The starting design was a nanobody modelled against the phosphorylated carbohydrates phosphatase TM_1254 from Blautia, with its CDR3 tucked among the target's helices. Nothing here was assayed; structures and effects on binding alike came from a model.

Target sequence: MIRGAIFDMDGTLLDSMGYWRHLAEQYLAEKGIQAEEGLNDTLLRMTVHQGAIYIKETYQIQESPEAIMEGIGKLMSENYSLRVQPKKGVVPFLKMLHHNHIQMCVATATDEYLAKEALKRTGIWKYFKGIYTCAGVGYDKSTPHIYEAALTYLDLAKEEVLVFEDAIHAARTARDAGFKVVGVYDAWEPETVKLQAMVYRYTKDFSEMEALIQ

Starting nanobody: QVQLVETGGGLVQAGGSLRLSCVASGGVEDIDRMGWFRQAPGKERDFVAGIRRYTGSKYYQDSVKGRFTISRDNAKNTVYLQMNSLKPEDTAVYYCKAASAEFGTFVFTDSVWGRGTLVTVSS

Structure prediction before any mutation:
């Protein structure tokens, strides 16, 4: 019997992945600069600092790399506080889980302040018993630490808990640690077929997930 | 390659204070986050405190809030952990950790650990 759920946030609860992928373009557009085709792919191979240097040099931005990084961070903070919306069917699904006394936590790679702003603004923060961040646990999702921390907080057996993830690498981590994983479609996950094949359940959106907990 | 060196550990009586330092060298421009973990005998490494390089955002384990303060000096590539009102349960090896973040996702990658510094709090 399922009694708990651990939710990834970006690409799972929130339709935020497009904002992350187009963040540099958005930043340049606010400066009146059109980004080159393929800029996002170029930047994915860089650290944040390397990316800021690349942007500065390529587009002749007069600000320091540190100022560019700060400006991009503020823009993403604004995207969470003003723009990011829940994925299709998320709100009714969380209401149903709450009605069925399913305890819920968030496990996210996104910093806590950004996550809380978005979850509060979209009206879904109230459904979660707690939030765990990679920054807060000190490990990324290549290890199961964040899921194990959330499980401990829920005070449930692992077989009583579902983990919801959109990213294949995170889903694999949770599965390999013995969690039942529900894969969630997100347009920015390139390995959708492989994800579907490796998880306990898979859904395109949350409007069709009512049978999952039954 | 980033290297981390912790200093400041030692023996202190309960109620006392210590200040840990972690100095980063190597590709330090790419570091986005630094923080402190601790490992008590027979336990896994637990998060203690962390700080983001550019925003200055600080994170603390609940058991240390109000007693420990993380701070940074970016010019020296150094992160500090001021530990006040120490308790015997704070006894552990304290490890520094640094990580970079990928652009566009801000997911932390390429984390490295220091060698640790022992803190012993006597009752």
């Amino acid at each position: 019997m399922i009694r708990g759920a651990i939710f990834d946030m970006d690409g799972t609860l929130l339709d935020s992945m497009g904002y992350w992928r187009h963040l540099a373009e958005q930043y340049l557009a606010e400066k009146g600069i059109q980004a080159e085709e393929g800029l996002n792919d170029t930047l994915l191979r860089m650290t944040v600092h390397q990316g800021a240097i690349y942007i500065k040099e390529t587009y002749q931005i007069q600000e320091s790399p540190e100022a560019i990084m700060e400006g991009i961070g503020k823009l993403m903070s604004e995207n969470y506080s003003l723009r990011v919306q829940p994925k299709k069917g998320v709100v009714p699904f969380l209401k149903m889980l709450h009605h069925n006394h399913i305890q819920m936590c968030v496990a996210t790679a996104t910093d806590e302040y950004l996550a809380k702003e978005a979850l509060k603004r979209t009206g879904i923060w109230k459904y979660f018993k707690g939030i765990y961040t990679c920054a807060g646990v000190g490990y990324d999702k290549s290890t199961p630490h964040i899921y194990e921390a959330a499980l401990t907080y829920l005070d449930l057996a692992k077989e009583e808990v579902l983990v919801f993830e959109d990213a294949i690498h995170a889903a694999r981590t949770a599965r390999d640690a013995g969690f039942k994983v529900v894969g969630v479609y997100d347009a920015w996950e390139p390995e959708t077929v492989k994800l579907q094949a490796m998880v306990y359940r898979y859904t395109k959106d949350f409007s069709e997930m009512e049978a999952l907990i039954q | 390659q980033v290297q981390l060196v912790e200093t400041g550990g030692g023996l202190v009586q309960a109620g006392g204070s210590l200040r840990l330092s972690c100095v980063a060298s190597g590709g330090v421009e790419d570091i986005d986050r630094m923080g402190w973990f601790r490992q008590a005998p027979g336990k896994e490494r637990d998060f203690v405190a962390g700080i983001r390089r550019y925003t200055g955002s600080k994170y603390y384990q609940d058991s240390v809030k109000g007693r420990f303060t993380i701070s940074r000096d970016n010019a020296k590539n150094t992160v500090y952990l001021q530990m006040n009102s120490l308790k015997p349960e704070d006894t552990a090896v304290y490890y520094c950790k640094a990580a970079s973040a990928e652009f566009g996702t801000f997911v932390f990658t390429d984390s490295v650990w220091g060698r640790g510094t022992l803190v012993t709090v006597s009752s």

Numbering runs sequentially along each chain, without an antibody scheme. In CDR3, F103 lay among target A24, L43, V48, G51, I55 and I72, and F106 leaned on target W20. The backbones of A101 and F103 hydrogen-bonded to those of target V48 and M46. In CDR1, E29 met target H49 and D30 hydrogen-bonded to target T47. CDR2 engaged target D111 through R52 and Y59, while framework F37 and F47 covered target G136 to Y139.

The predicted effect of the first step, R52K+A101P, on binding was negative, and the complex could not be placed reliably. Proline lacks an amide hydrogen and may have upset the backbone pairing with target V48, while the shorter lysine may have bridged less well to target D111.

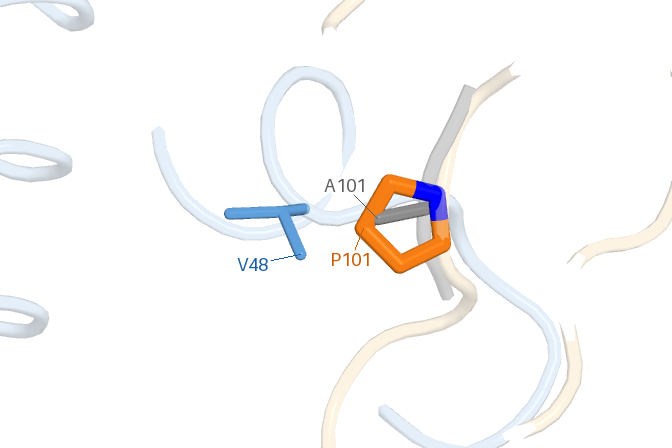
A101P beside target V48, with the old side chain gray, the new one orange and target residues blue. In every panel, a dashed line is a polar contact in that particular model; the text goes by what most predictions agree on, which may be fewer bonds.

Predicted binding under D30R+K97P+F106L was impaired, with no trustworthy pose. The swaps reversed the charge beside target T47, removed the CDR3 lysine that bonded to the target G138 backbone, and took a ring away from target W20. Their effects could not be separated.

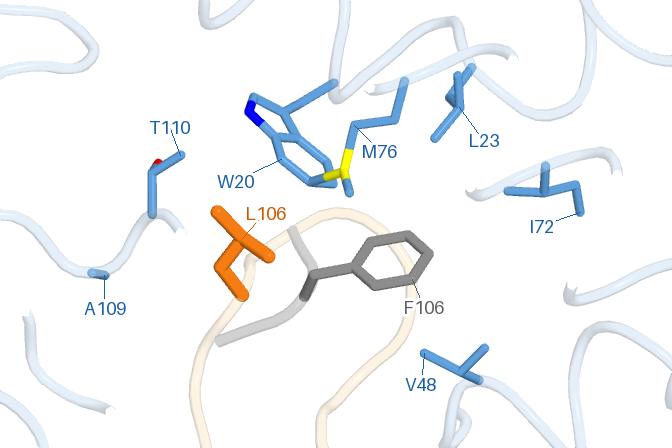
F106L with target W20, L23, V48 and I72.

With D30G+Y59G+S100D, predicted binding went down and the docking became uncertain. Glycines could not supply the side-chain hydrogen bonds to target T47 and D111, a plausible cost. S100, in CDR3, had only grazed target T47.

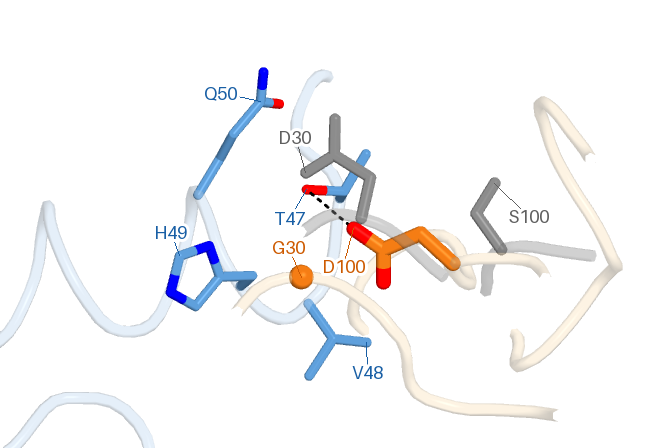
S100D and D30G near target T47 to Q50.

The F103Y+T105M variant was predicted to bind less favorably than the parent sequence and found no dependable placement. Tyrosine may have brought a hydroxyl into greasy surroundings, while methionine added bulk where T105 had just brushed target W20 and L44.

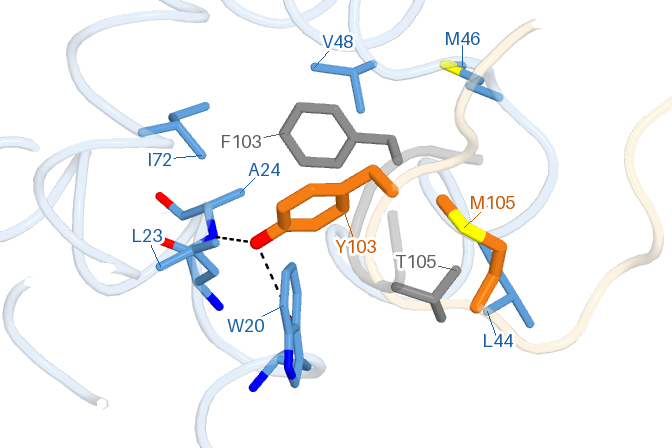
F103Y and T105M with target W20, L44, V48 and I72.

The computed effect of S57R+F103A on binding was negative, again without a reliable pose. S57 in CDR2 had no lasting contact, so suspicion fell on alanine, probably too small for the hydrophobic pocket around target L43, V48 and I72.

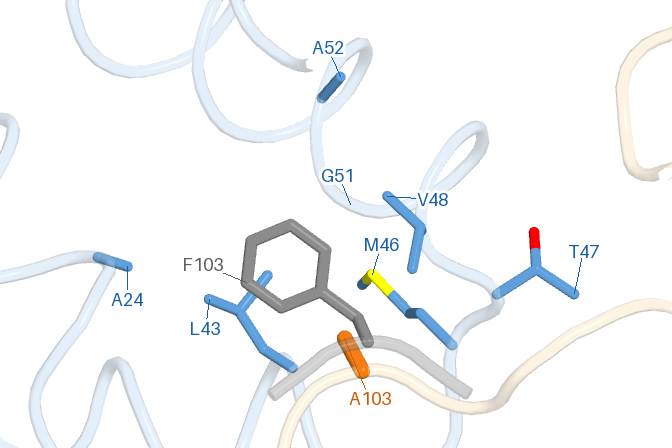
F103A with target L43, V48 and G51.

Modelled binding under E29Y+A101W was impaired, leaving the arrangement unresolved. Large aromatics replaced the glutamate against target H49 and the alanine paired with target V48, and either could have crowded that helix.

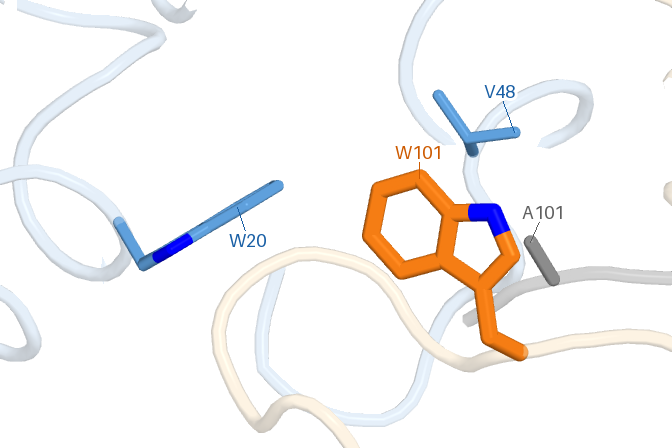
A101W beside target W20 and V48.

For R52F+E102G, predicted binding stayed about level, and the parent sequence was retained. Position 52 traded its salt bridge with target D111 for contact with target A135, and position 102 remained peripheral. Binder F106 newly reached target D10, M17 and A109, perhaps offsetting the lost bridge.

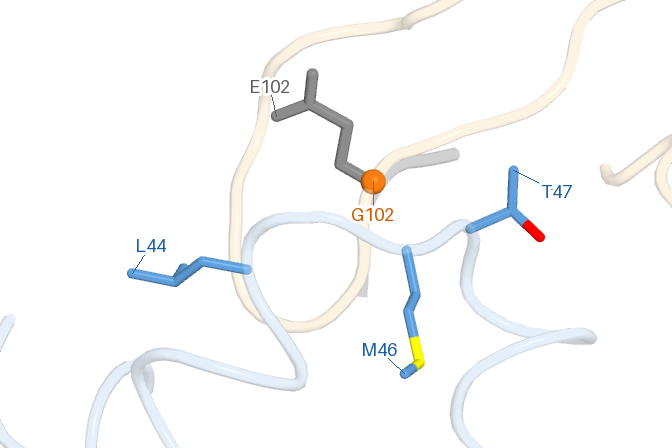
E102G near target L44, M46 and T47.

The E29N+F108V+T109L variant was computed to bind more favorably and became the parent sequence. N29 kept the contact with target H49. In CDR3, two glancing residues gave way to closer ones, V108 against target D140 and L109 against target T47. Snugger packing may have helped, though no swap was tested alone.

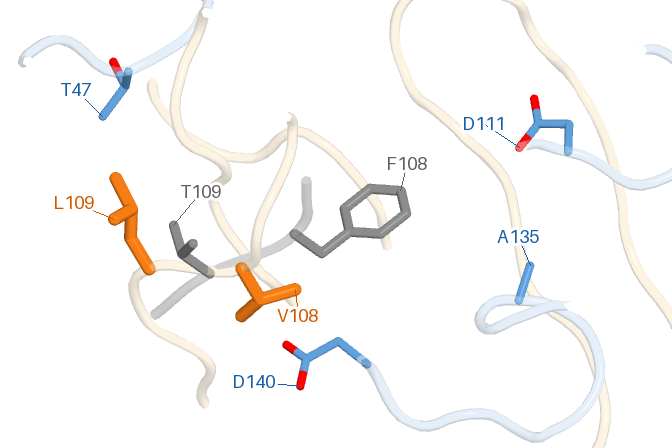
F108V and T109L with target T47, A135 and D140.

The predicted effect of Y59F+F103L on binding was negative, and the pose shifted. Without its hydroxyl, position 59 lost the hydrogen bond to target D111, and it also left target A135. L103 kept the backbone bond and most of the pocket but no longer reached target A24. Either loss could have mattered.

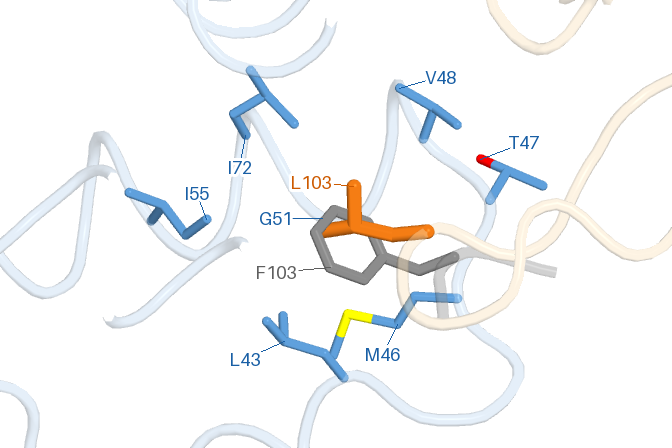
F103L with target L43, V48, I55 and I72.

Computed binding under E102S+G104A was improved, and both swaps were carried forward. S102 loosened its contact with target L44, while the new methyl of A104 settled against that leucine, a reasonable hydrophobic match. Binder Y54 also gained a hydrogen bond to target H49, and F103 and F106 reached target M69.

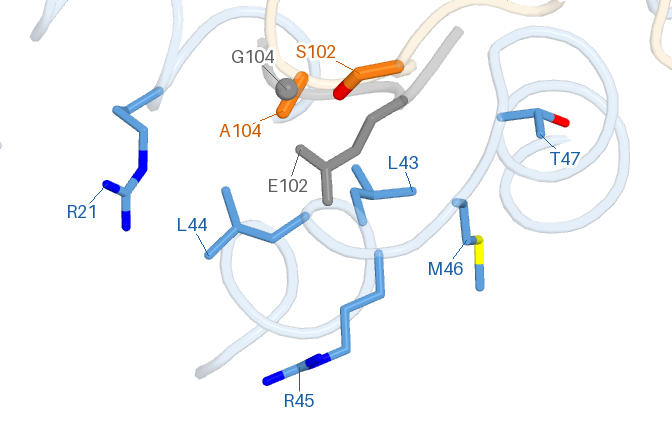
E102S and G104A near target L43 to T47.

With R33Y+A99T+F103L, predicted binding went up sharply, giving a new parent sequence. In CDR1, R33 had by then no stable contact, whereas Y33 lay against target A135 and hydrogen-bonded to its backbone. Position 99 stayed out of contact, and L103 held the pocket's core while giving up target A24, I55 and M69. Binder D30 gained a bond to target Q50, although Y54 and Y59 lost their hydrogen bonds. Since F103L had also appeared in a variant predicted to be weaker, Y33 seemed the likeliest contributor.

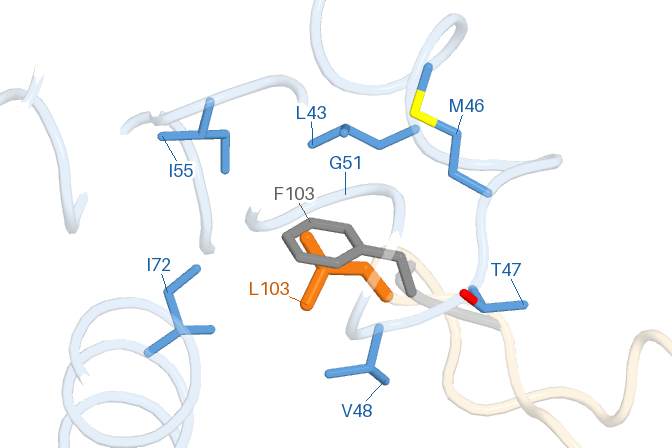
F103L with target L43, M46, V48 and I72.

In simulations, the D30H+A101I variant was predicted to bind far less favorably than the parent sequence. H30 kept the hydrogen bond to target T47 but lost the one to target Q50. I101 preserved the backbone pairing and added contact with target V48. The lost bond, or strain from a branched side chain, might explain the drop.

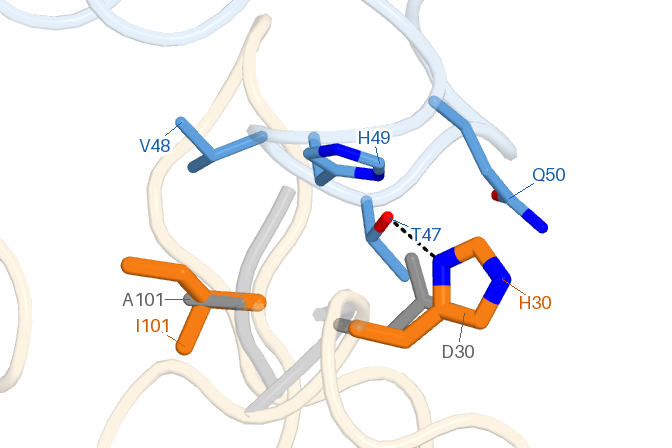
D30H and A101I along target T47 to Q50.

The modelled effect of Y54V+A104G on binding was roughly neutral, so the parent sequence stood. V54 withdrew from target M69 and G104 from target L43 and L44, while binder S102 moved against target L44. Neither lost contact appeared essential.

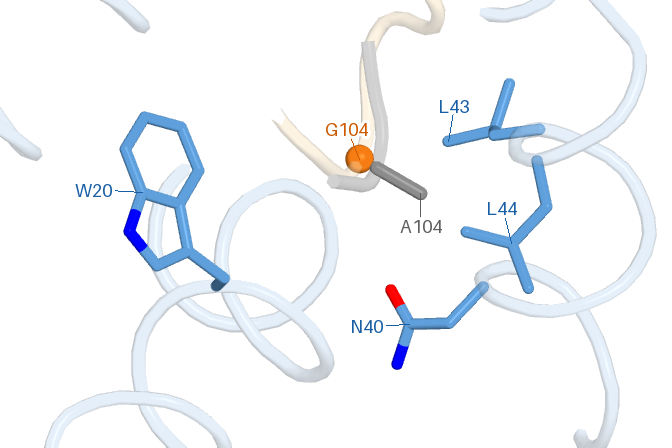
A104G with target W20, L43 and L44.

Predicted binding under D30Y+Y54W+Y59R was severely impaired, and no convincing complex emerged. The swaps removed the carboxylate serving target T47 and Q50, enlarged the ring at target M69, and put a charge where tyrosine had covered target A135 and G136. Any of these could have contributed.

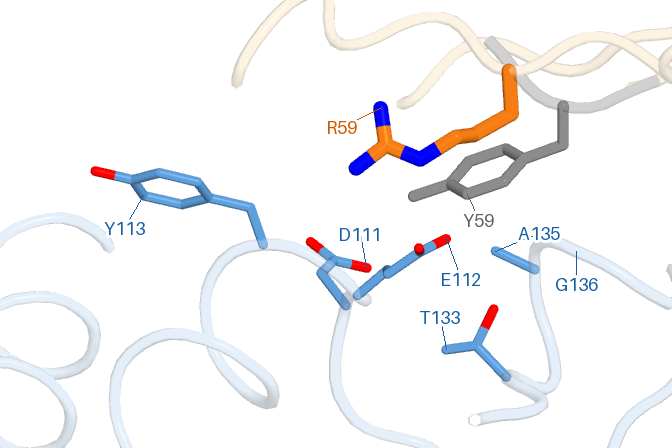
Y59R with target D111, A135 and G136.

For R52W+S100R+L103M, computed binding fell steeply. W52 exchanged the salt bridge with target D111 for contact with target A135, R100 stayed against target T47, and M103 reached target A52 instead of I72. An earlier variant had lost that bridge without a net penalty, so the added bulk at 52 or 100 may have mattered too.

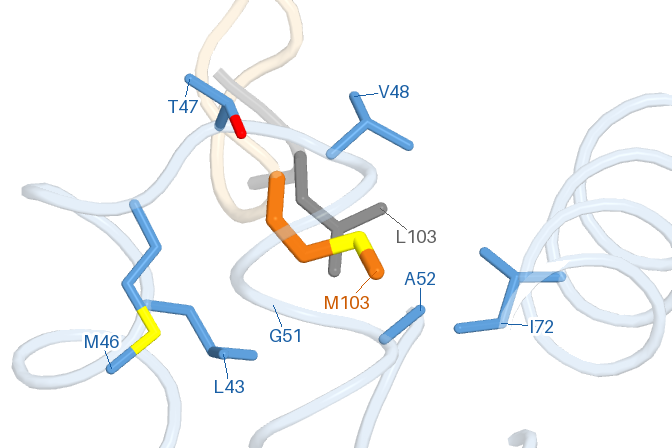
L103M with target L43, V48, A52 and I72.

The Y33F+S100I variant was expected, from the modelled complex, to bind much less favorably than the parent sequence. F33 still touched target A135 but could not bond to its backbone, and I100 remained on target T47. Binder D30 lost target Q50, and L109 lost target M46. This fitted a role for the tyrosine hydroxyl, although isoleucine could have shared the blame.

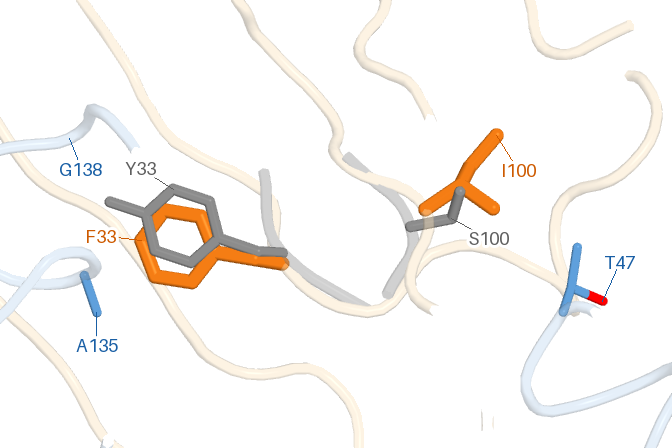
Y33F and S100I with target T47, A135 and G138.

The predicted effect of S100D+L103M on binding was about neutral, and neither swap was adopted. D100 kept the contact with target T47, and M103 retained leucine's contacts while adding target A52. Both seemed tolerable here, which suggested that their partner swaps had caused the earlier declines.

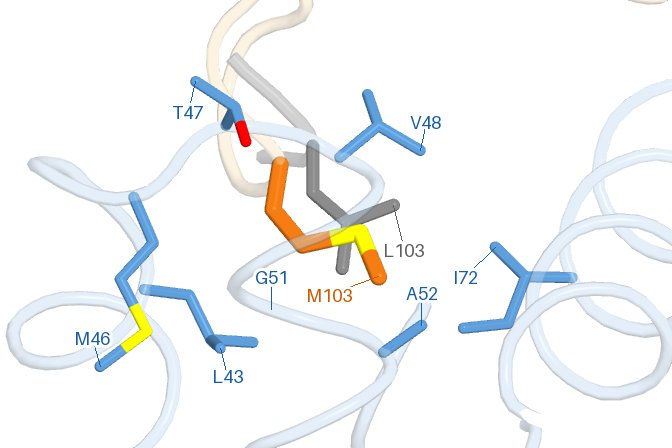
L103M with target M46, V48, A52 and I72.

Modelled binding under A101N+F106G was improved, and both swaps were kept. N101 maintained the backbone bond to target V48, while G106 nearly let go of target W20. These contacts did not explain the gain, though the ring at 106 appeared dispensable.

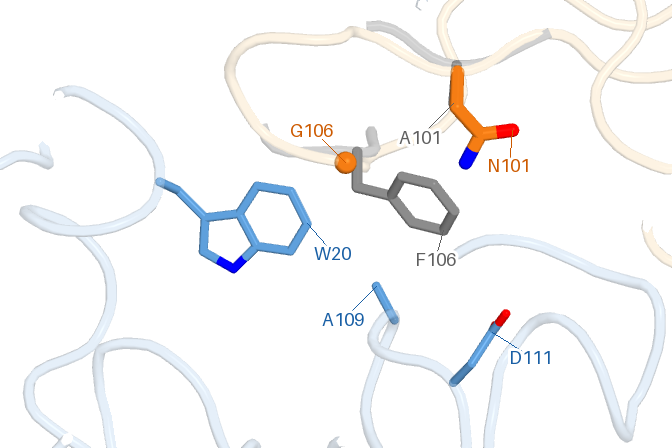
A101N and F106G with target W20, A109 and D111.

That variant was the best overall, with a confidently modelled interface and far better predicted binding than the start. It carried E29N+R33Y+A99T+A101N+E102S+F103L+G104A+F106G+F108V+T109L.

Final nanobody: QVQLVETGGGLVQAGGSLRLSCVASGGVNDIDYMGWFRQAPGKERDFVAGIRRYTGSKYYQDSVKGRFTISRDNAKNTVYLQMNSLKPEDTAVYYCKATSNSLATGVVLDSVWGRGTLVTVSS

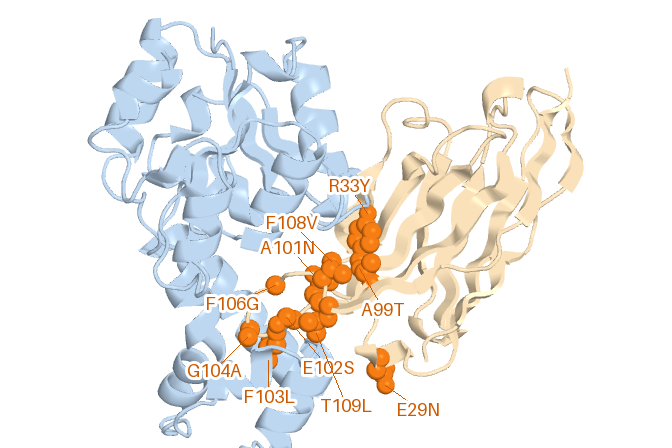
The whole final complex, with the target pale blue, the binder pale orange and side chains that differ from the start as orange spheres.

For this target, the predictions favored a CDR3 whose backbone paired with target M46 and V48, with a medium-sized hydrophobic residue at 103, leucine or methionine, among target L43, V48, G51 and I72. Around it they favored modest side chains: serine or aspartate at 100, asparagine at 101, serine at 102 and alanine or glycine at 104, with aliphatic V108 and L109 further along. In CDR1, they favored aspartate at 30 for target T47 and Q50, and tyrosine at 33 for the target A135 backbone. Binder F37, F47, Y59 and K97 held the target stretch from A135 to Y139, and R52 paired with target D111, though that bridge was not indispensable.

The predictions argued against replacing D30 or Y59, removing the hydroxyl at 33, placing alanine or tyrosine at 103, using proline at 97 or 101, and adding large side chains at 100 or 101. Every step combined swaps, so these preferences remained inferences.